# Side-chain substitutions in a minibinder against a DUF2489 protein

The target was a DUF2489 domain-containing protein from Vibrionaceae.

Target sequence: MDSSLYALLDTTIKIGLGAAISGFTTYFVARYKNREDAKKDKQNWLRENKHDAYKKLSRCIMSFSLDGGEVHSAFDYFALLSECALLTENKDLIDELSSFLHKLEQVNRFTDSNALEDKDKAEKIYHEIYSQRLELVNKLQEDLART

Starting binder sequence: GIEELIEAVEEAMEEIDAMIFKITREILDLIDLLKEEDDDEEEAEEIMKQIIALMKALEALDEKMKELRRLRKELREEQRRNRARNGGNN

Predicted starting complex, target first:
């Protein structure tokens, strides 16, 4: 068995599966609380988990760099988005985030290449979404304040 | 030639990107449906199983994309080496 292959697969799987498991666990706990007539506890529980999910996604969005440090995969981004989607009523925000994360993945795809043509594509897309990153994090904070 | 191989890899990457986007939209649609199934635990479990299956497919496509990105790098490095040998002549 190739130990370096196992290490690579294990790291990738843990990040993505961890977010997916967290999202589903949170969702089913919230459904359980609703069924047990703990409405006050449900609202507090949802508020706390929504805050945590939004913080995780915001940190992921703000940690992006063209310099090519640790690169999150498409699976990692969309697993975090799925957790947020389970916890919020704001579909328009989820749709904006989905579109943004897809463009961010395109930047990652082109940044990974050292070809000049691909570098130009990555820089063009990055400049298109640069201000959108902070705008989306602010929208996440505003959505939390409305909860 | 090597340029045709690079083009084939990039075309495959575009196809995988389109599949990733489609699967992501399907997952979000199923999440919306899951939230609408308020009282039906059996239906919610079936929707959750579908979401998990799509997440596994997304993970597999993501792994394929990583392989194609490595292959593209190797092919472009070989292309640069060919050009450095004055191989830029046809």
């Amino acid at each position: 068995m190739d130990s370096s292959l196992y290490a690579l697969l294990d790291t990738t799987i843990k990040i993505g599966l961890g977010a997916a498991i967290s999202g589903f666990t949170t969702y089913f706990v919230a459904r359980y609380k609703n069924r047990e007539d703990a409405k006050k506890d449900k609202q507090n529980w949802l508020r706390e988990n929504k805050h945590d999910a939004y913080k995780k996604l915001s940190r992921c969005i703000m940690s992006f760099s063209l310099d090519g440090g640790e690169v999150h995969s498409a699976f990692d981004y969309f697993a975090l988005l799925s957790e947020c989607a389970l916890l919020t009523e704001n579909k328009d925000l989820i749709d904006e985030l989905s579109s943004f994360l897809h463009k961010l993945e395109q930047v990652n795809r082109f940044t990974d290449s050292n070809a000049l043509e691909d570098k130009d594509k990555a820089e063009k897309i990055y400049h298109e979404i640069y201000s959108q990153r902070l705008e989306l994090v602010n929208k996440l904070q505003e959505d939390l304040a409305r909860t | 030639g090597i340029e045709e191989l690079i083009e084939a890899v990039e075309e495959a990457m575009e196809e995988i990107d389109a599949m990733i986007f489609k699967i992501t939209r399907e997952i979000l649609d199923l999440i919306d449906l899951l939230k609408e199934e308020d009282d039906d635990e059996e239906e919610a479990e079936e929707i959750m199983k579908q979401i998990i299956a799509l997440m596994k497919a997304l993970e597999a496509l993501d792994e394929k994309m990583k392989e194609l990105r490595r292959l593209r790098k190797e092919l472009r490095e070989e292309q640069r080496r060919n050009r450095a040998r004055n191989g830029g002549n046809n």

All structures and binding outcomes here are computed predictions, and none was tested by experiment.

## Mutant 1: I31V and E59S

In the binder's first helix, Ile31 lay against target Ser82, Ala85 and Leu86. In its second helix, Glu59 rested on target Phe75. Predicted affinity was lower with I31V and E59S than for the starting design, which remained the incumbent, the best design so far.

The mutant could not be placed reliably on the target. Both substitutions shortened a side chain, so lost packing is a plausible cause, though either could have been responsible.

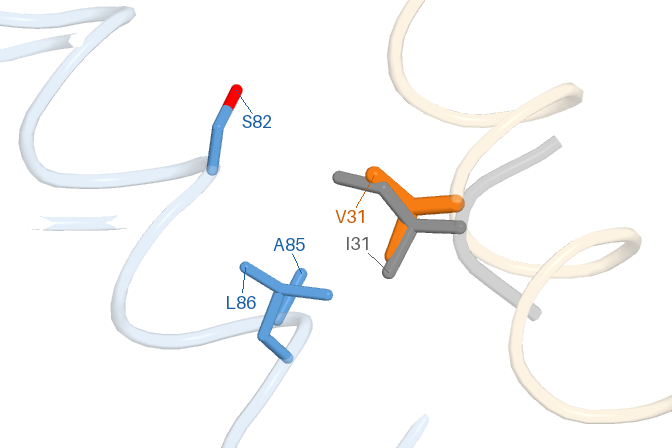
Binder substitution I31V beside target Ser82, Ala85 and Leu86, with the old side chain gray, the new one orange and target residues blue. Here and below, any dashes link polar atoms that lie close in one sampled model; the text goes by what most predictions agree on, which may be fewer bonds.

## Mutant 2: R25F and D32E

These substitutions altered salt bridges from the first helix: binder Arg25 paired with target Asp95, and binder Asp32 with target Lys91. The modelled interaction got weaker, and the pair was dropped.

No dependable binding geometry emerged. Phenylalanine cannot supply the positive charge that suits target Asp95, while glutamate keeps aspartate's charge but holds it farther out, possibly too far.

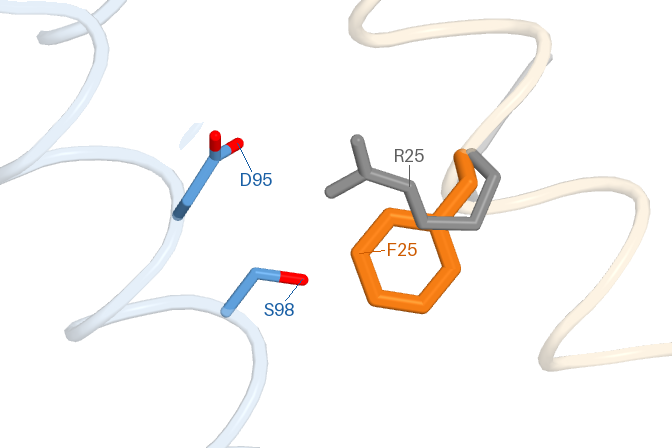
Binder R25F, superimposed on the incumbent's pose, near target Asp95 and Ser98.

## Mutant 3: D17R and D38T

Binder Asp17, in the first helix, hydrogen-bonded to target His102. Binder Asp38, in the loop between the helices, used its backbone to bond to target Arg31. Replacing both was predicted to be damaging, so the incumbent stayed.

The mutant's position on the target was uncertain. D17R put a positive charge near target Arg109, which may have repelled it. A backbone bond can survive a new side chain, although threonine might have reshaped the loop.

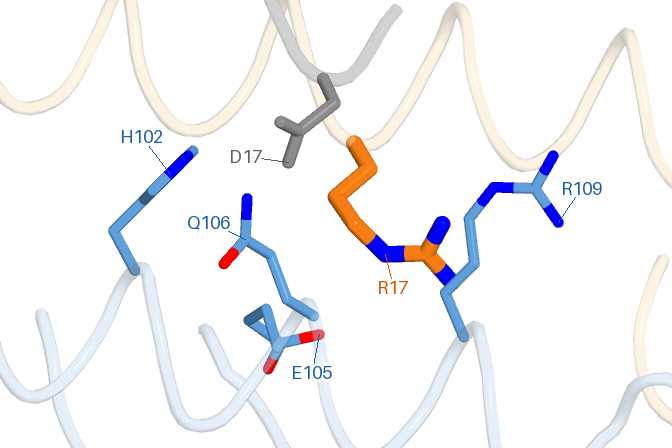
Binder D17R with target His102, Glu105, Gln106 and Arg109.

## Mutant 4: I31H and L58M

Binder Ile31 covered the target patch of Ser82, Ala85 and Leu86, and Leu58 in the second helix touched target Phe75. With histidine and methionine in their places, predicted affinity fell, and neither was kept.

There was no trustworthy complex to inspect. A flat, polar ring probably fits this largely nonpolar patch poorly, but the more flexible methionine could also have contributed.

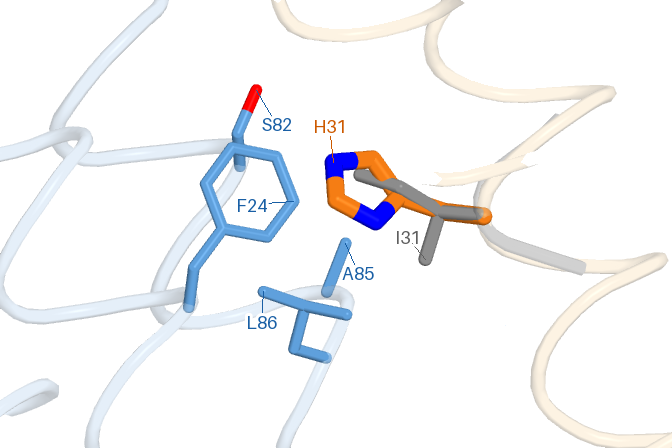
Binder I31H, overlaid on the incumbent's pose, with target Phe24, Ser82, Ala85 and Leu86.

## Mutant 5: F21W and D62E

Phe21 in the binder's first helix leaned on target His102. Asp62 in the second hydrogen-bonded to target Ser73 and the Ala74 backbone, touched Phe75 and sat near the like charge of Glu105. Enlarging both binder residues was predicted to be tolerated but brought no advantage, so the incumbent stood.

The pose shifted. Binder Trp21 reached target Ala74 and Leu101 as well as His102, whereas binder Glu62 retained only the Phe75 contact. Broader aromatic packing may have offset the lost hydrogen bonds.

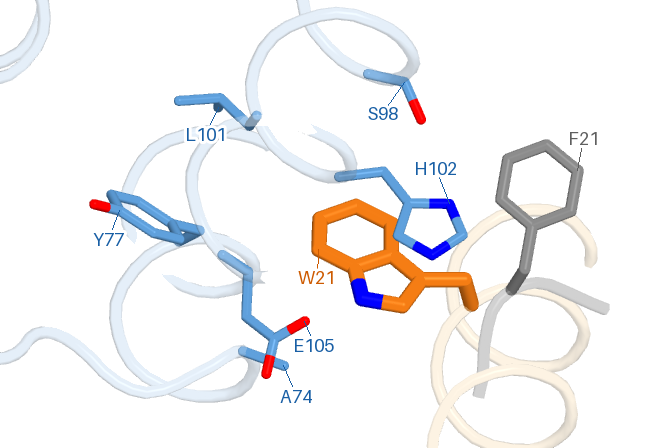
Binder F21W among target residues including Ala74, Leu101 and His102.

## Mutant 6: R25L, I27M, E37A and M48F

In the binder's first helix, Arg25 paired with target Asp95 and Ile27 just grazed target Ser82. The backbone of binder loop residue Glu37 bonded to target Arg31, and Met48 in the second helix lay on target Phe24 and Phe28. Together the four substitutions weakened the modelled interaction and were discarded.

No convincing pose was found. As in mutant 2, a hydrophobic residue had replaced Arg25, which suggests that its salt bridge mattered, although neither mutant tested it alone.

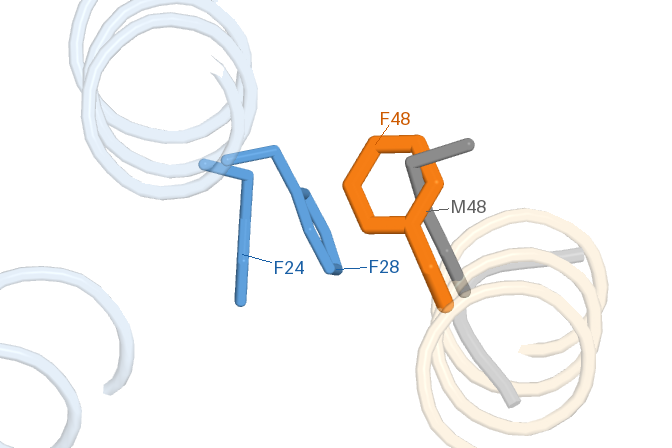
Binder M48F next to target Phe24 and Phe28.

## Mutant 7: F21Y and M55A

Binder Phe21 contacted target His102, and Met55 in the second helix contacted target Ala20. Predicted affinity was higher with F21Y and M55A, and this mutant became the incumbent.

Binder Tyr21 kept the His102 contact. Binder Ala55 now met target Phe78, as did Ile27 and Leu58, while Thr24 lost touch with it. Trimming methionine may have let the helices settle around this ring, though the tyrosine's share of the gain cannot be separated.

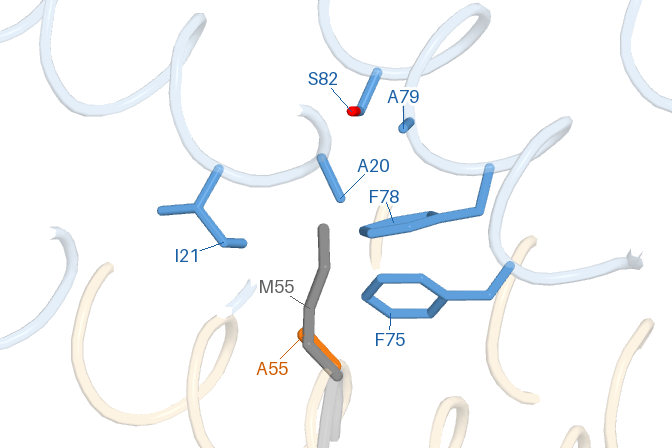
Binder M55A with nearby target residues including Ala20, Phe75 and Phe78.

## Mutant 8: L28I and E41M

Leu28 in the binder's first helix nestled against target Leu81 and Ile94. Glu41, early in the second helix, touched target Tyr32 and lay near the like charge of target Asp2. This pair was predicted to be damaging and was not retained.

The binding mode was left unresolved. Isoleucine branches closer to the backbone than leucine and may have fitted the hydrophobic site less well. Any benefit from removing the glutamate's charge was not enough.

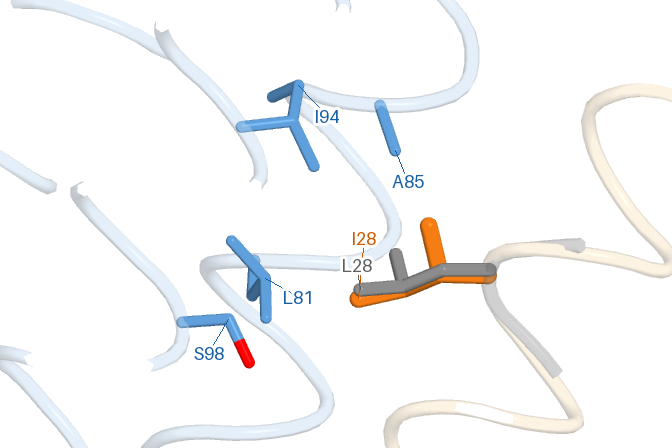
Binder L28I facing target Leu81, Ala85, Ile94 and Ser98.

## Mutant 9: I27V and I52Q

In the incumbent, binder Ile27 touched target Phe78, and Ile52 in the second helix touched target Leu8. The modelled interaction got much stronger with I27V and I52Q, giving a new incumbent.

Binder Val27 stayed on Phe78, and Gln52 met target Ile15. Binder Thr24 regained Phe78, while Asp62 and Arg72 bonded to the backbones of target Phe75 and Arg109, respectively. The smaller valine may have allowed closer seating, but this mutant alone could not apportion the credit.

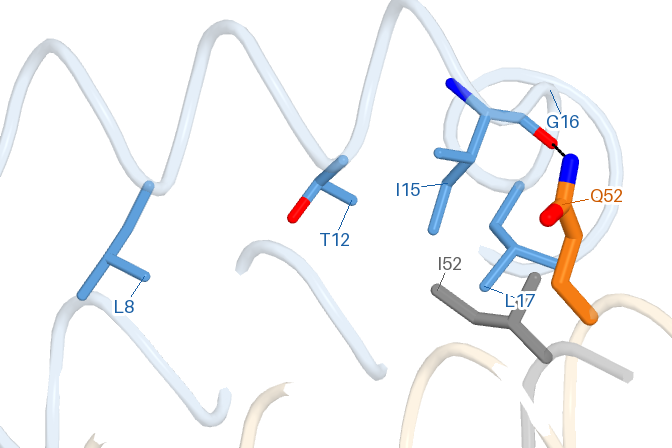
Binder I52Q near target residues including Leu8, Thr12 and Ile15.

## Mutant 10: Q52I and E59K

Binder Gln52 lay on target Ile15, and binder Glu59 on target Phe75. Restoring isoleucine and reversing the charge at 59 left predicted affinity about the same, so the incumbent was kept.

Binder Ile52 touched target Leu8 and Thr11, and Lys59 still rested on Phe75. That ring probably needed the side chain's carbon stem more than a particular charge. The result also hinted that Val27 underlay the previous gain.

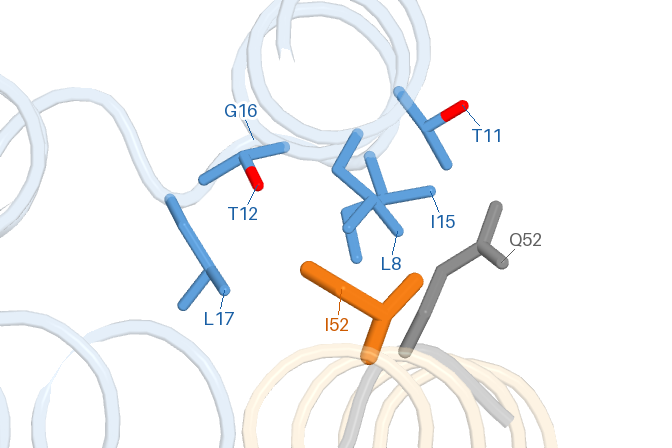
Binder Q52I with target residues including Leu8, Thr11 and Ile15.

## Mutant 11: E37Q and Q52I

Binder Glu37 made a backbone hydrogen bond to target Arg31, and binder Gln52 contacted target Ile15. The two substitutions were predicted to be tolerated, without displacing the incumbent.

Gln37 preserved the bond, as a backbone interaction would allow, and Ile52 found no consistent partner. Glutamine at 52 again seemed dispensable, strengthening the case for Val27.

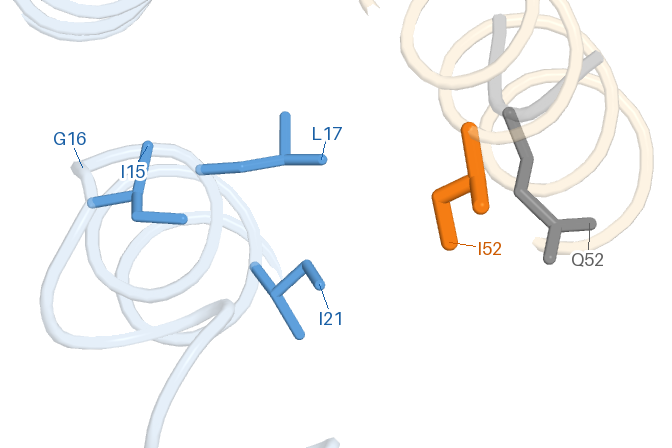
Binder Q52I near target Ile15, Gly16, Leu17 and Ile21.

## Mutant 12: L28K and R72K

Binder Leu28 sat against target Leu81 and Ile94. Arg72, late in the second helix, bonded to the target Arg109 backbone and touched Phe110. With lysine at both positions, predicted affinity was far lower, and the mutant was rejected.

No reliable complex was obtained. Burying a charge among hydrophobic residues is costly, making L28K the likelier cause, though lysine also offers fewer hydrogen-bond donors than arginine.

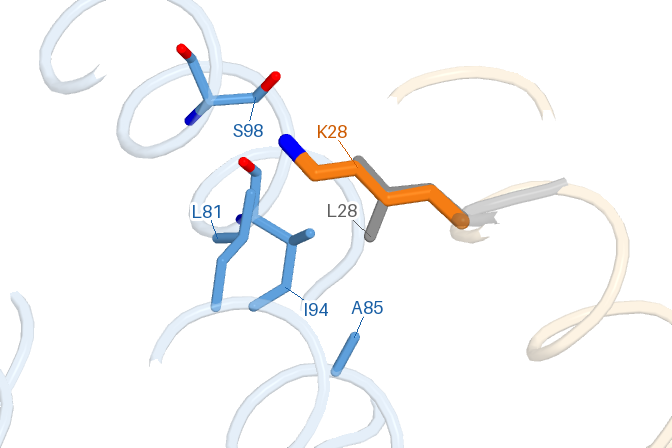
Binder L28K, placed on the incumbent's pose, with target Leu81, Ala85, Ile94 and Ser98.

## Mutant 13: D17I and Q52D

By now binder Asp17 hydrogen-bonded to target His102 and Gln106 and formed a salt bridge with Arg109. Binder Gln52 touched target Ile15. D17I with Q52D was predicted to be severely damaging, and the incumbent remained.

The mutant lacked a well-defined pose. Isoleucine could make none of Asp17's polar interactions, a loss that would also fit mutant 3. A charge beside hydrophobic target Ile15 may have added to the cost.

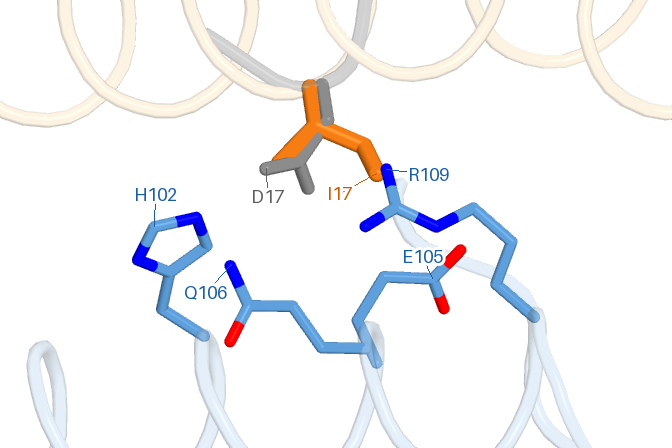
Binder D17I, superimposed on the incumbent's pose, beside target His102, Glu105, Gln106 and Arg109.

## Mutant 14: M13H and K35D

In the binder's first helix, Met13 lay along target Arg109. At that helix's end, Lys35 touched target Tyr27 and Leu86 and bonded to the backbones of Ala85 and Thr88. The modelled interaction became far weaker, and both substitutions were dropped.

The binder's placement was again unreliable. Aspartate is short and cannot donate hydrogen bonds to backbone carbonyls, so it probably could not replace lysine. Histidine may also have packed less well than flexible methionine.

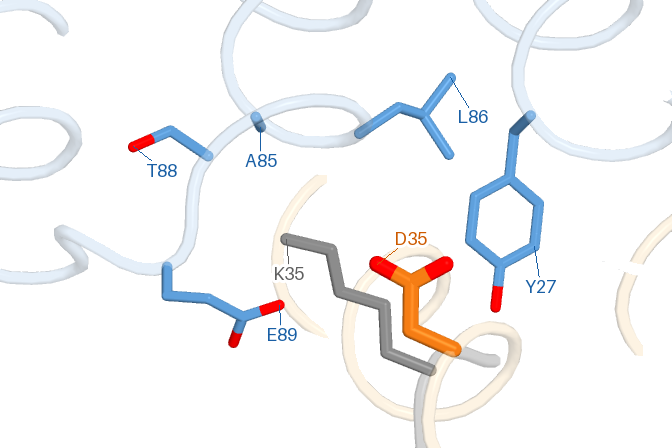
Binder K35D, overlaid on the incumbent's pose, with target Tyr27, Ala85, Leu86, Thr88 and Glu89.

## Mutant 15: E10Q, E37Q, Q52I and R76Q

Glu10 in the binder's first helix sat near the like charge of target Asp118. Arg76 in the second paired with that aspartate and touched target Ala115. Binder Glu37 bonded through its backbone to target Arg31, and Gln52 touched target Ile15. The combination was predicted to be advantageous and became the incumbent.

Binder Gln10 hydrogen-bonded to target Asp118, and Gln76 to target Ser113 and the Asn114 backbone. Binder Arg72 gained a salt bridge with target Asp112, while Gln37 and Ile52 had no persistent contacts. Since E37Q with Q52I had been neutral in mutant 11, the gain probably came from E10Q, R76Q or both, perhaps by replacing repulsion with hydrogen bonding.

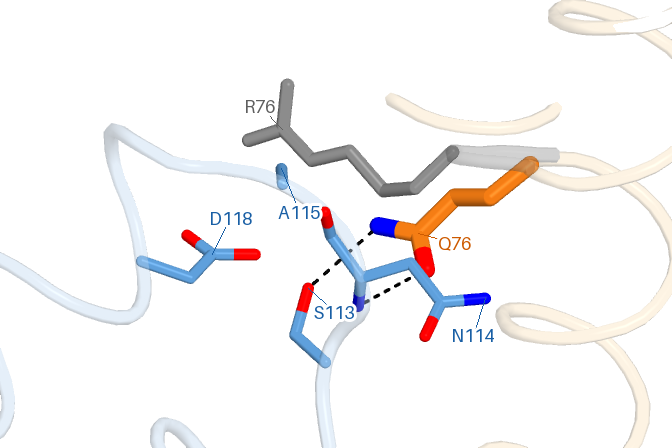
Binder R76Q beside target Ser113, Asn114, Ala115 and Asp118.

## Mutant 16: I31A and K66Y

Binder Ile31 covered target Ser82, Ala85 and Leu86, while Lys66 in the second helix only brushed target Ser73. Predicted affinity dropped sharply with I31A and K66Y, leaving the incumbent in place.

Binder Ala31 still touched Ala85 and Leu86 but no longer Ser82, and Tyr66 had no stable partner. Alanine probably underfilled the patch. Valine and histidine had also appeared in poorer mutants, suggesting a need for isoleucine's size and shape, though each came with another substitution.

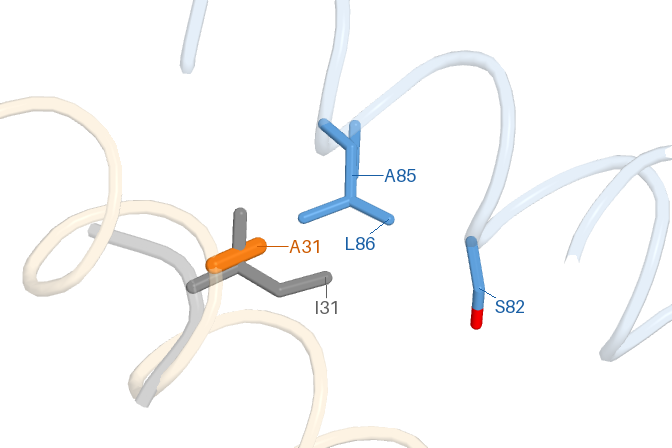
Binder I31A facing target Ser82, Ala85 and Leu86.

## The final design

Mutant 15 was the best overall, with a confidently modelled interface and far higher predicted affinity than the start. It carried E10Q, F21Y, I27V, E37Q, M55A and R76Q, with position 52 back to isoleucine.

Final binder sequence: GIEELIEAVQEAMEEIDAMIYKITREVLDLIDLLKEQDDDEEEAEEIMKQIIALAKALEALDEKMKELRRLRKELQEEQRRNRARNGGNN

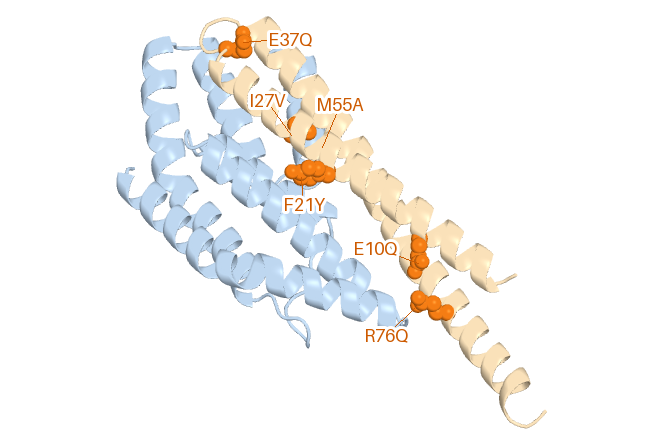
The final complex, with the target pale blue, the binder pale orange and side chains that differ from the start as orange spheres.

## What this target wants from a binder

The predictions favor a closely fitted hydrophobic center: binder Val27, Ala55 and Leu58 around target Phe78, Leu28 against target Leu81 and Ile94, and Ile31 over target Ala85 and Leu86. An aromatic residue at binder position 21 suits target His102.

Around this center, they favor complementary polar groups: binder Asp17 at target His102, Gln106 and Arg109, Arg25 at target Asp95, Asp32 at target Lys91, and Lys35 at the target backbone near Ala85. At the end of the site, binder Arg69 and Arg72 pair with target Asp112, and neutral glutamines at 10 and 76 suit the target stretch from Ser113 to Asp118. Binder positions 37, 52 and 59 accepted some variation.

The predictions argue against shrinking binder Ile31, placing polar or charged groups at 28 or 31, and removing or reversing the charges at 17, 25 and 35. Because substitutions were always tested in groups, these preferences for individual positions remain inferences.